Student: This site on a bacterial RidA family protein mixes acidic, basic and aromatic side chains across helices and loops. How does a nanobody make up for the water it strips from such a polar surface?

The target is: MFKPISTNQAPAAIGPYSQAVDLGNMLFISGQIPLDPNTMEFVSEDIEAQTHQVMKNVGAILKEAGLDYQHLAKASIFLDSMDDFSKVNDIYASYLSEPYPARAAVEVSRLPKGAKVEIEAIAVKN

The starting nanobody is: QVQLVESGGGLVQPGRSLRLSCAASGYTISKAGMAWYRQAPGKQRELVASIYNSGRTYYADSVKGRFTISRDNGKNTVYLQMNSLKPEDTAVYYCNVMSKDYWGQGTQVTVSS

The two are predicted to dock like this:
Amino acid sequence: MFKPISTNQAPAAIGPYSQAVDLGNMLFISGQIPLDPNTMEFVSEDIEAQTHQVMKNVGAILKEAGLDYQHLAKASIFLDSMDDFSKVNDIYASYLSEPYPARAAVEVSRLPKGAKVEIEAIAVKN
Amino acid sequence: QVQLVESGGGLVQPGRSLRLSCAASGYTISKAGMAWYRQAPGKQRELVASIYNSGRTYYADSVKGRFTISRDNGKNTVYLQMNSLKPEDTAVYYCNVMSKDYWGQGTQVTVSS
């Protein structure tokens, strides 16, 4: 039995999903797009602003679960264009410290609401 | 113990400049992404500028061309040079380590006639 995690410091779940689910030793975090949790609109069309907001949304969910970025074990980065990778990577890395989580980064045809970046993640407790 | 201390705020007229400082102790800023945020009364805290581990910088559209973030690793200090200040820049400015929940107490900037 998993436990849903919910915080108003990240975009509300507006469909059949939780912001995250806690499995006891692991936390599965839903893919975050760059929505402002207060307005539920994109913070900007700029990829750097979007990546900052995505990382902040992940961080807020981690914090609600009593965790932080150091607990991330896996991240999957979805991009609308691989041309944005170096900018996304710089920002992503600046929110983290060694050891880094396992990671995939891929280009996709489209992201929800026309986002330029989405990140889903798995955290491990202890 | 990690401590971030912002300073350099004040009351200034529109069009003037201020330089904010964020002195860190108990943490080495050369190894971190550092950011300046601001919060106006009744509004959410917003990202203003960042300097990444790589040295690359980011600026919000509202301040681009007017504000410059920099750091002095020898003094373990991050700066925000704020030129051509506008009344809309009035806020409490906070320094933040991007990878951590480390925040300073903030420094007030008021831009008014």

Tutor: Generally by supplying polar partners while fitting closely. All structures and effects here come from comparing computed models, with nothing measured. Numbering runs sequentially along each chain, not by an antibody scheme. Each mutant is compared with the working design, the best so far, and replaces it only by improving on it.

Student: Is Tyr52Thr, in the binder's CDR2, an upgrade for binding?

Tutor: Yes, a predicted upgrade, and it is kept. Tyrosine lies against the target's His52, Asp90, Ile91 and Ser94, hydrogen bonding to the histidine. Threonine still touches Asp90, Ile91 and Ser94, while the binder's Ser50 takes over bonding to His52. The smaller side chain may let this strand settle closer.

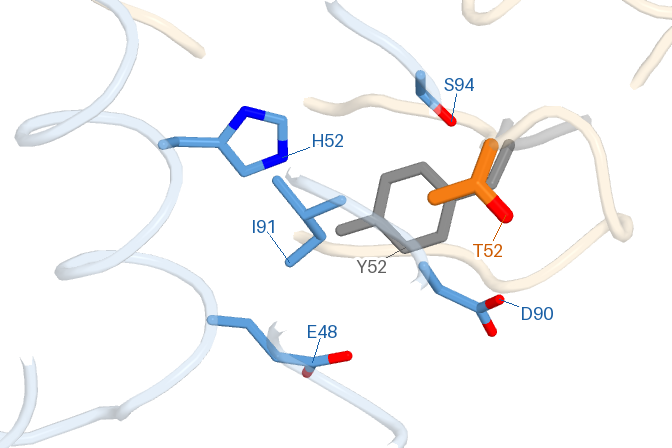
Tyr52Thr near target His52, Asp90, Ile91 and Ser94, with the old side chain gray, the new one orange and target residues blue. Each close-up shows one of several predicted models, with close polar atoms joined by dashes; some don't hold up in repeat predictions, and the text doesn't count them.

Student: Does Gly33Gln with Arg56His outperform the working design?

Tutor: No, it is predicted to underperform badly. Gly33 in CDR1 grazes the target's Ser94, and Arg56 in CDR2 forms a salt bridge with the target's Asp90. The mutant has no reliable pose. Crowding at 33 or losing the charge at 56 could be responsible.

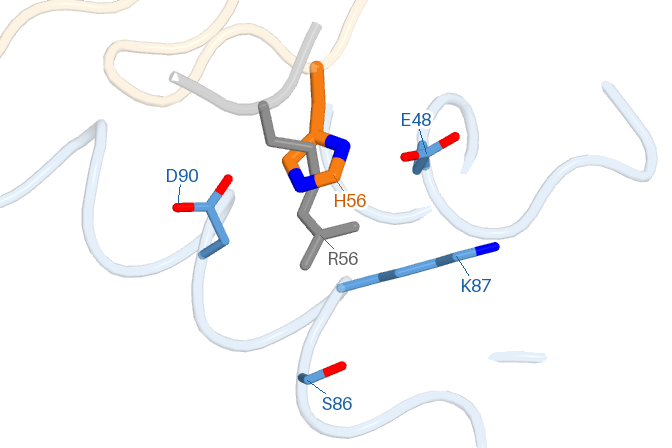
Arg56His near target Glu48, Ser86, Lys87 and Asp90.

Student: How do Ser54Arg and Ser99Gln together affect the thermodynamic favourability of binding?

Tutor: It goes down in the prediction. In CDR2, Arg54 turns serine's hydrogen bond to the target's Asp90 into a salt bridge. In CDR3, Ser99 rests against the target's Tyr95 and Leu96; glutamine keeps the former contact and bonds to the latter's backbone. These look like gains, but the binder's Tyr58 leaves the target's His52, and its Asp61 nears the target's like-charged Asp46. Neither change can be blamed separately.

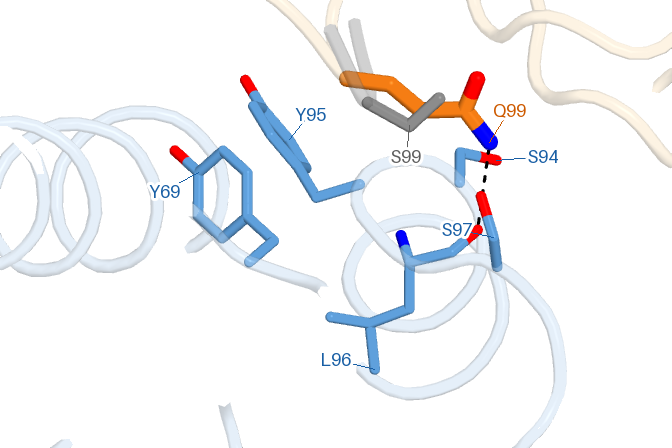
Ser99Gln near target Tyr95, Leu96 and Ser97.

Student: Is Ser99Leu an upgrade?

Tutor: No, it is a large predicted downgrade. Serine's contacts with the target's Tyr95 and Leu96 give way to no dependable placement at all. Leucine suits such hydrophobic neighbours chemically, so its shape may be the problem.

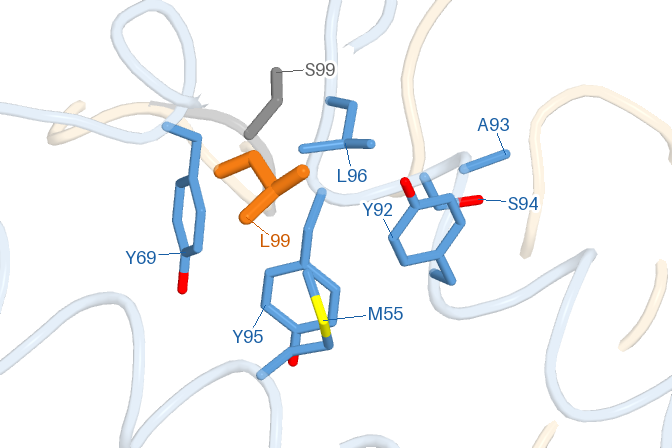
Ser99Leu, laid onto the earlier design's pose, near target Tyr69, Tyr95 and Leu96.

Student: Does Arg56Lys with Ser99Leu outperform the working design?

Tutor: No, it is predicted to fall far short, again without a trustworthy pose. Lysine retains the charge that pairs with the target's Asp90, but Ser99Leu does this badly alone, so we learn little about lysine.

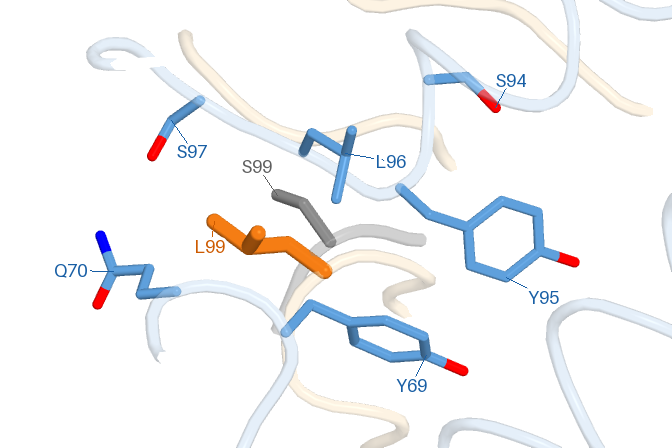
Ser99Leu near target Tyr69, Gln70, Tyr95 and Leu96.

Student: What does Ser50Asp do to the favourability of binding?

Tutor: It drops sharply in the prediction. This CDR2 serine hydrogen bonds to the target's His52, and with aspartate the complex finds no convincing arrangement. A partly buried carboxylate may cost more to dehydrate than the histidine can repay.

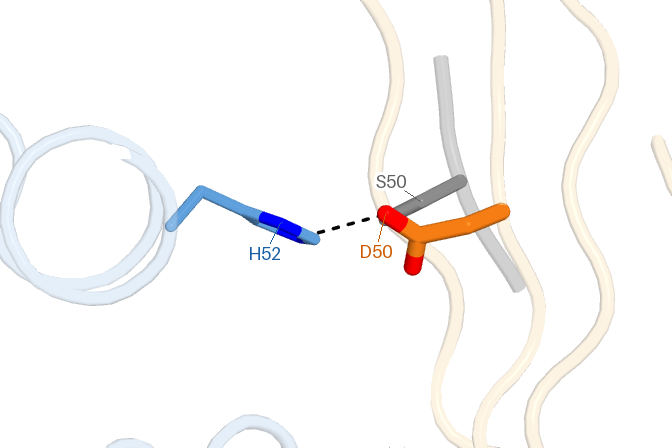
Ser50Asp beside target His52.

Student: Is Ser50Leu with Arg56Trp an upgrade?

Tutor: No, a predicted downgrade. Leu50 touches the target's His52 without serine's hydrogen bond, and Trp56 lies against the target's Glu48 and Lys87, giving up the Asp90 salt bridge. New hydrogen bonds form elsewhere, including one from the binder's Tyr37 to that histidine, but apparently do not compensate. The two changes cannot be separated.

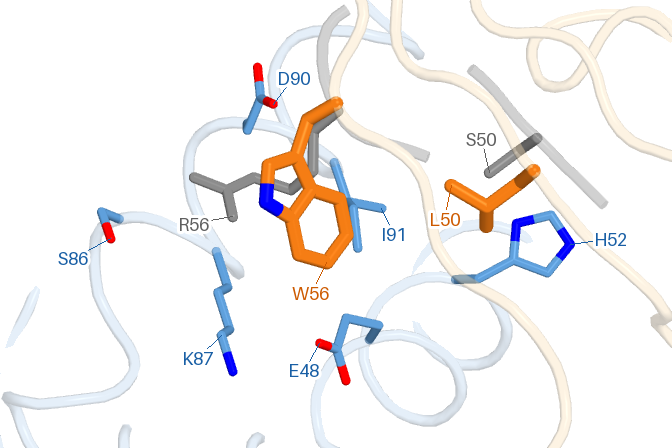
Arg56Trp and Ser50Leu near target Glu48, His52, Lys87 and Asp90.

Student: Does Ser54Tyr outperform the working design?

Tutor: No, it is expected to underperform by a wide margin. Serine hydrogen bonds to the target's Asp90, which tyrosine hardly reaches. The binder's Thr52 also loses the target's Asp90 and Ile91, and its Asn53 loses a backbone hydrogen bond with the target's Ser94. The ring seems to lever the loop away.

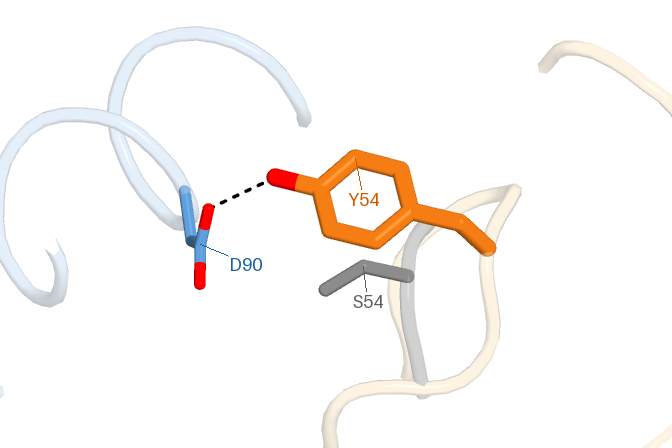
Ser54Tyr beside target Asp90.

Student: How does Ser99Thr affect the favourability of binding?

Tutor: It goes down in the model. Both residues rest against the target's Tyr95 and Leu96, so the contacts do not explain the loss.

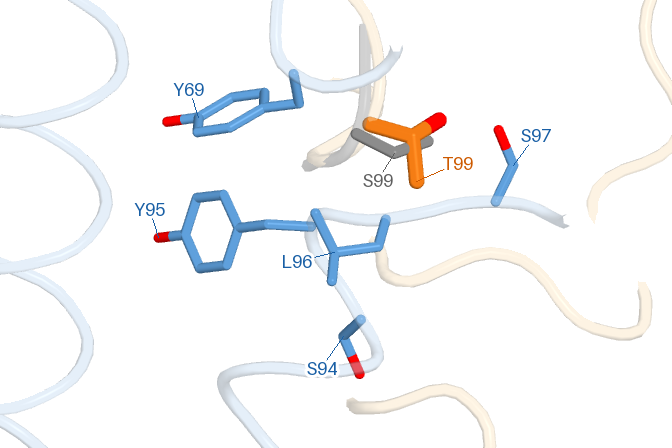
Ser99Thr near target Tyr95, Leu96 and Ser97.

Student: Is Thr52Ile with Arg56Ala an upgrade?

Tutor: No, a steep predicted downgrade. Isoleucine keeps threonine's contacts with the target's Asp90, Ile91 and Ser94 but has no hydroxyl. Alanine gives up the salt bridge and makes no lasting contact. The binder's Ser54 also loses its bond to Asp90, so the pair plausibly leaves that carboxylate short of partners.

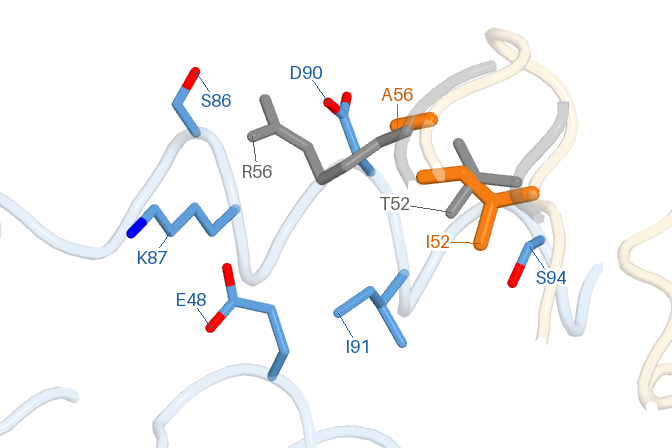
Thr52Ile and Arg56Ala near target Lys87, Asp90, Ile91 and Ser94.

Student: Does Gly33Glu outperform the working design?

Tutor: No, it is predicted to do far worse. Glycine just brushes the target's Ser94, and glutamate leaves no credible pose. The mutant containing Gly33Gln fares similarly, suggesting little room for a long side chain here.

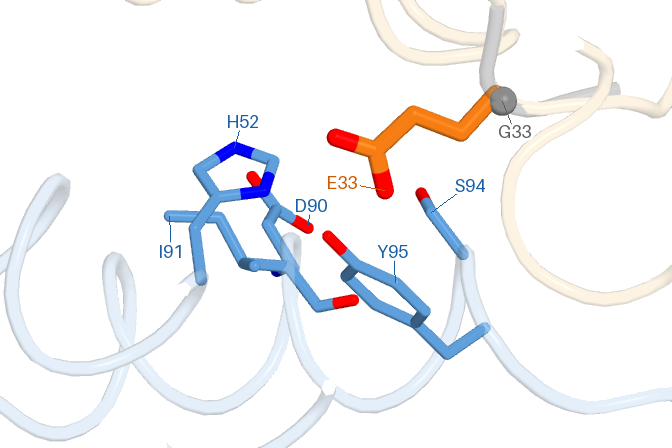
Gly33Glu, laid onto the earlier design's pose, near target His52, Ser94 and Tyr95.

Student: How do Arg56Asn and Ser99Val affect the favourability of binding?

Tutor: It goes up in the prediction, and both join the working design. Asparagine replaces the salt bridge to the target's Asp90 with a hydrogen bond, and drops arginine's contact with the similarly charged Lys87. Valine keeps serine's contacts with the target's Tyr95 and Leu96. The binder's Tyr58 leaves the target's His52 and hydrogen bonds to Asp46, while its Asp101 trades the target's Lys63 for Lys56.

Valine is shorter than leucine and lacks threonine's hydroxyl, which might suit a shallow hydrophobic patch, but neither change is tested alone.

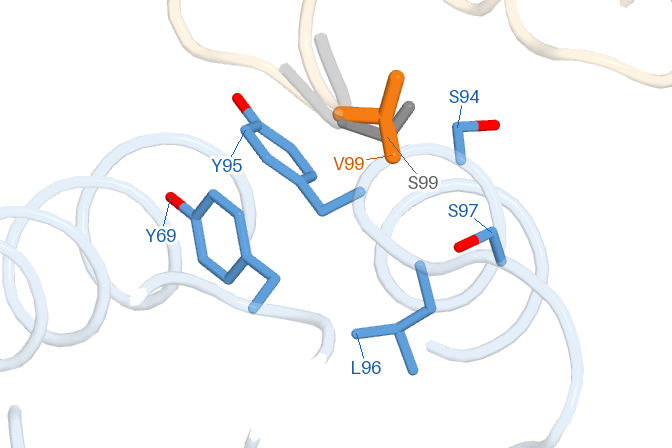
Ser99Val near target Tyr95, Leu96 and Ser97.

Student: Is Asp101Glu, in CDR3, an upgrade?

Tutor: No, a large predicted downgrade. Aspartate forms a salt bridge with the target's Lys56, whereas glutamate only skims Lys63. The binder's Asn96 and Tyr58 also lose their hydrogen bonds to the target's Lys56 and Asp46, respectively, although its Lys100 pairs with the target's Asp68. The charge is unchanged, so reach probably matters.

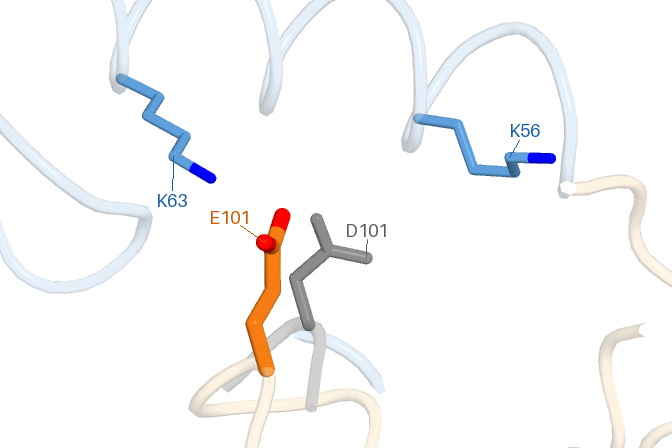
Asp101Glu near target Lys56 and Lys63.

Student: Does Asn96Asp, also in CDR3, outperform the working design?

Tutor: Yes, it is predicted to outperform, and it is carried forward. Asparagine's hydrogen bond to the target's Lys56 becomes a salt bridge. Aspartate has nearly the same shape, so it likely adds attraction without disturbing the fit.

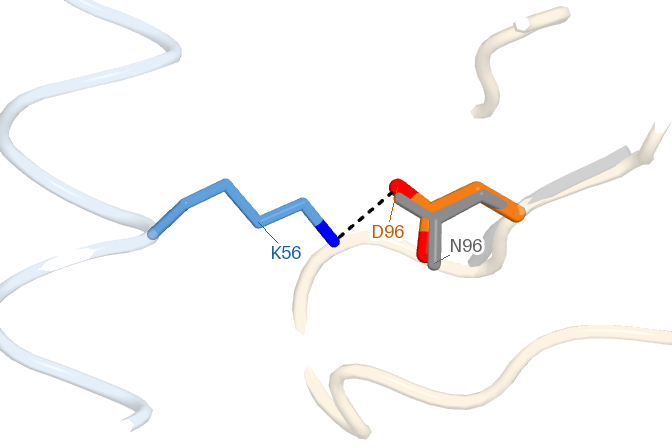
Asn96Asp beside target Lys56.

Student: What does Asp96Gly do to the favourability of binding?

Tutor: The predicted favourability falls steeply. Glycine loses the salt bridge to the target's Lys56, and the pose shifts. The binder's Tyr37, Leu47 and Ser50 lose packing against the target's Lys56, Ala49 and His52, respectively, while new contacts form around Asp90 and Ser94. The aspartate appears to anchor the orientation, though glycine's flexibility may contribute.

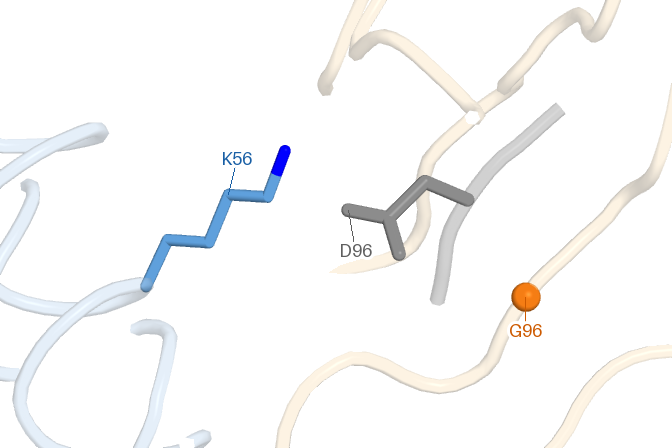
Asp96Gly beside target Lys56.

Student: Is Tyr58Asp, in CDR2, an upgrade?

Tutor: No, a major predicted downgrade. Tyrosine hydrogen bonds to the target's Asp46 and lies across Asp46, Glu48 and Ala49. Aspartate touches only Glu48, placing negative charges together, and the binder's Ser50 loses packing against the target's His52. Repulsion and lost surface probably both count.

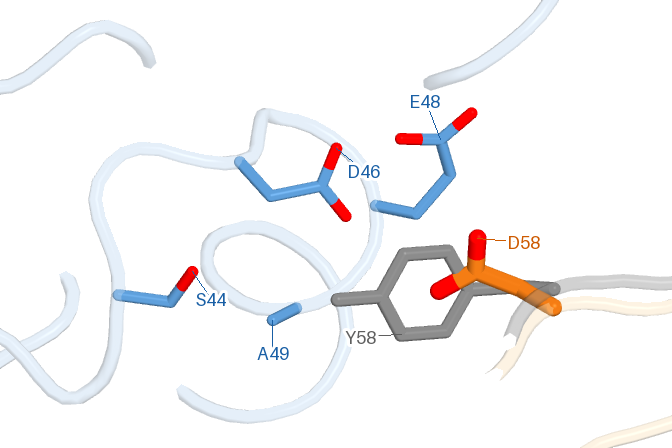
Tyr58Asp near target Ser44, Asp46, Glu48 and Ala49.

Student: Which design comes out best overall?

Tutor: The one carrying Tyr52Thr, Arg56Asn, Asn96Asp and Ser99Val. It has a confidently modelled interface and is predicted to bind far better than the start.

Its sequence is: QVQLVESGGGLVQPGRSLRLSCAASGYTISKAGMAWYRQAPGKQRELVASITNSGNTYYADSVKGRFTISRDNGKNTVYLQMNSLKPEDTAVYYCDVMVKDYWGQGTQVTVSS

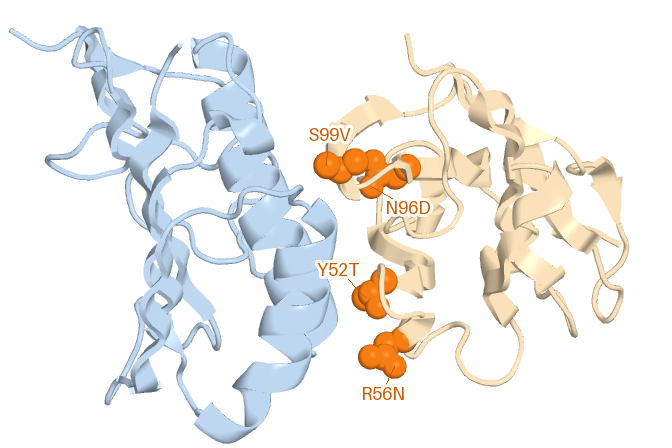
The whole final complex, with the target pale blue, the binder pale orange and side chains that differ from the start as orange spheres.

Student: So what does this target want from a binder?

Tutor: The predictions favor short acidic side chains around the target's Lys56, supplied by binder Asp96 and Asp101, with framework Tyr37 and Trp103 packed alongside. At the target's Asp90, they favor compact hydrogen bond donors: binder Thr52, Ser54 and Asn56. The target's His52 suits a small hydroxyl at binder position 50, and its acidic Asp46 and Glu48 patch suits tyrosine at 58. Binder Met98 and Val99 cover the target's Tyr95, although the support for Val99 and Asn56 comes only as a pair.

On the binder, the predictions argue against long side chains at 33, aspartate at 50 or 58, tyrosine at 54, glycine at 96, leucine or threonine at 99, and lengthening the acid at 101.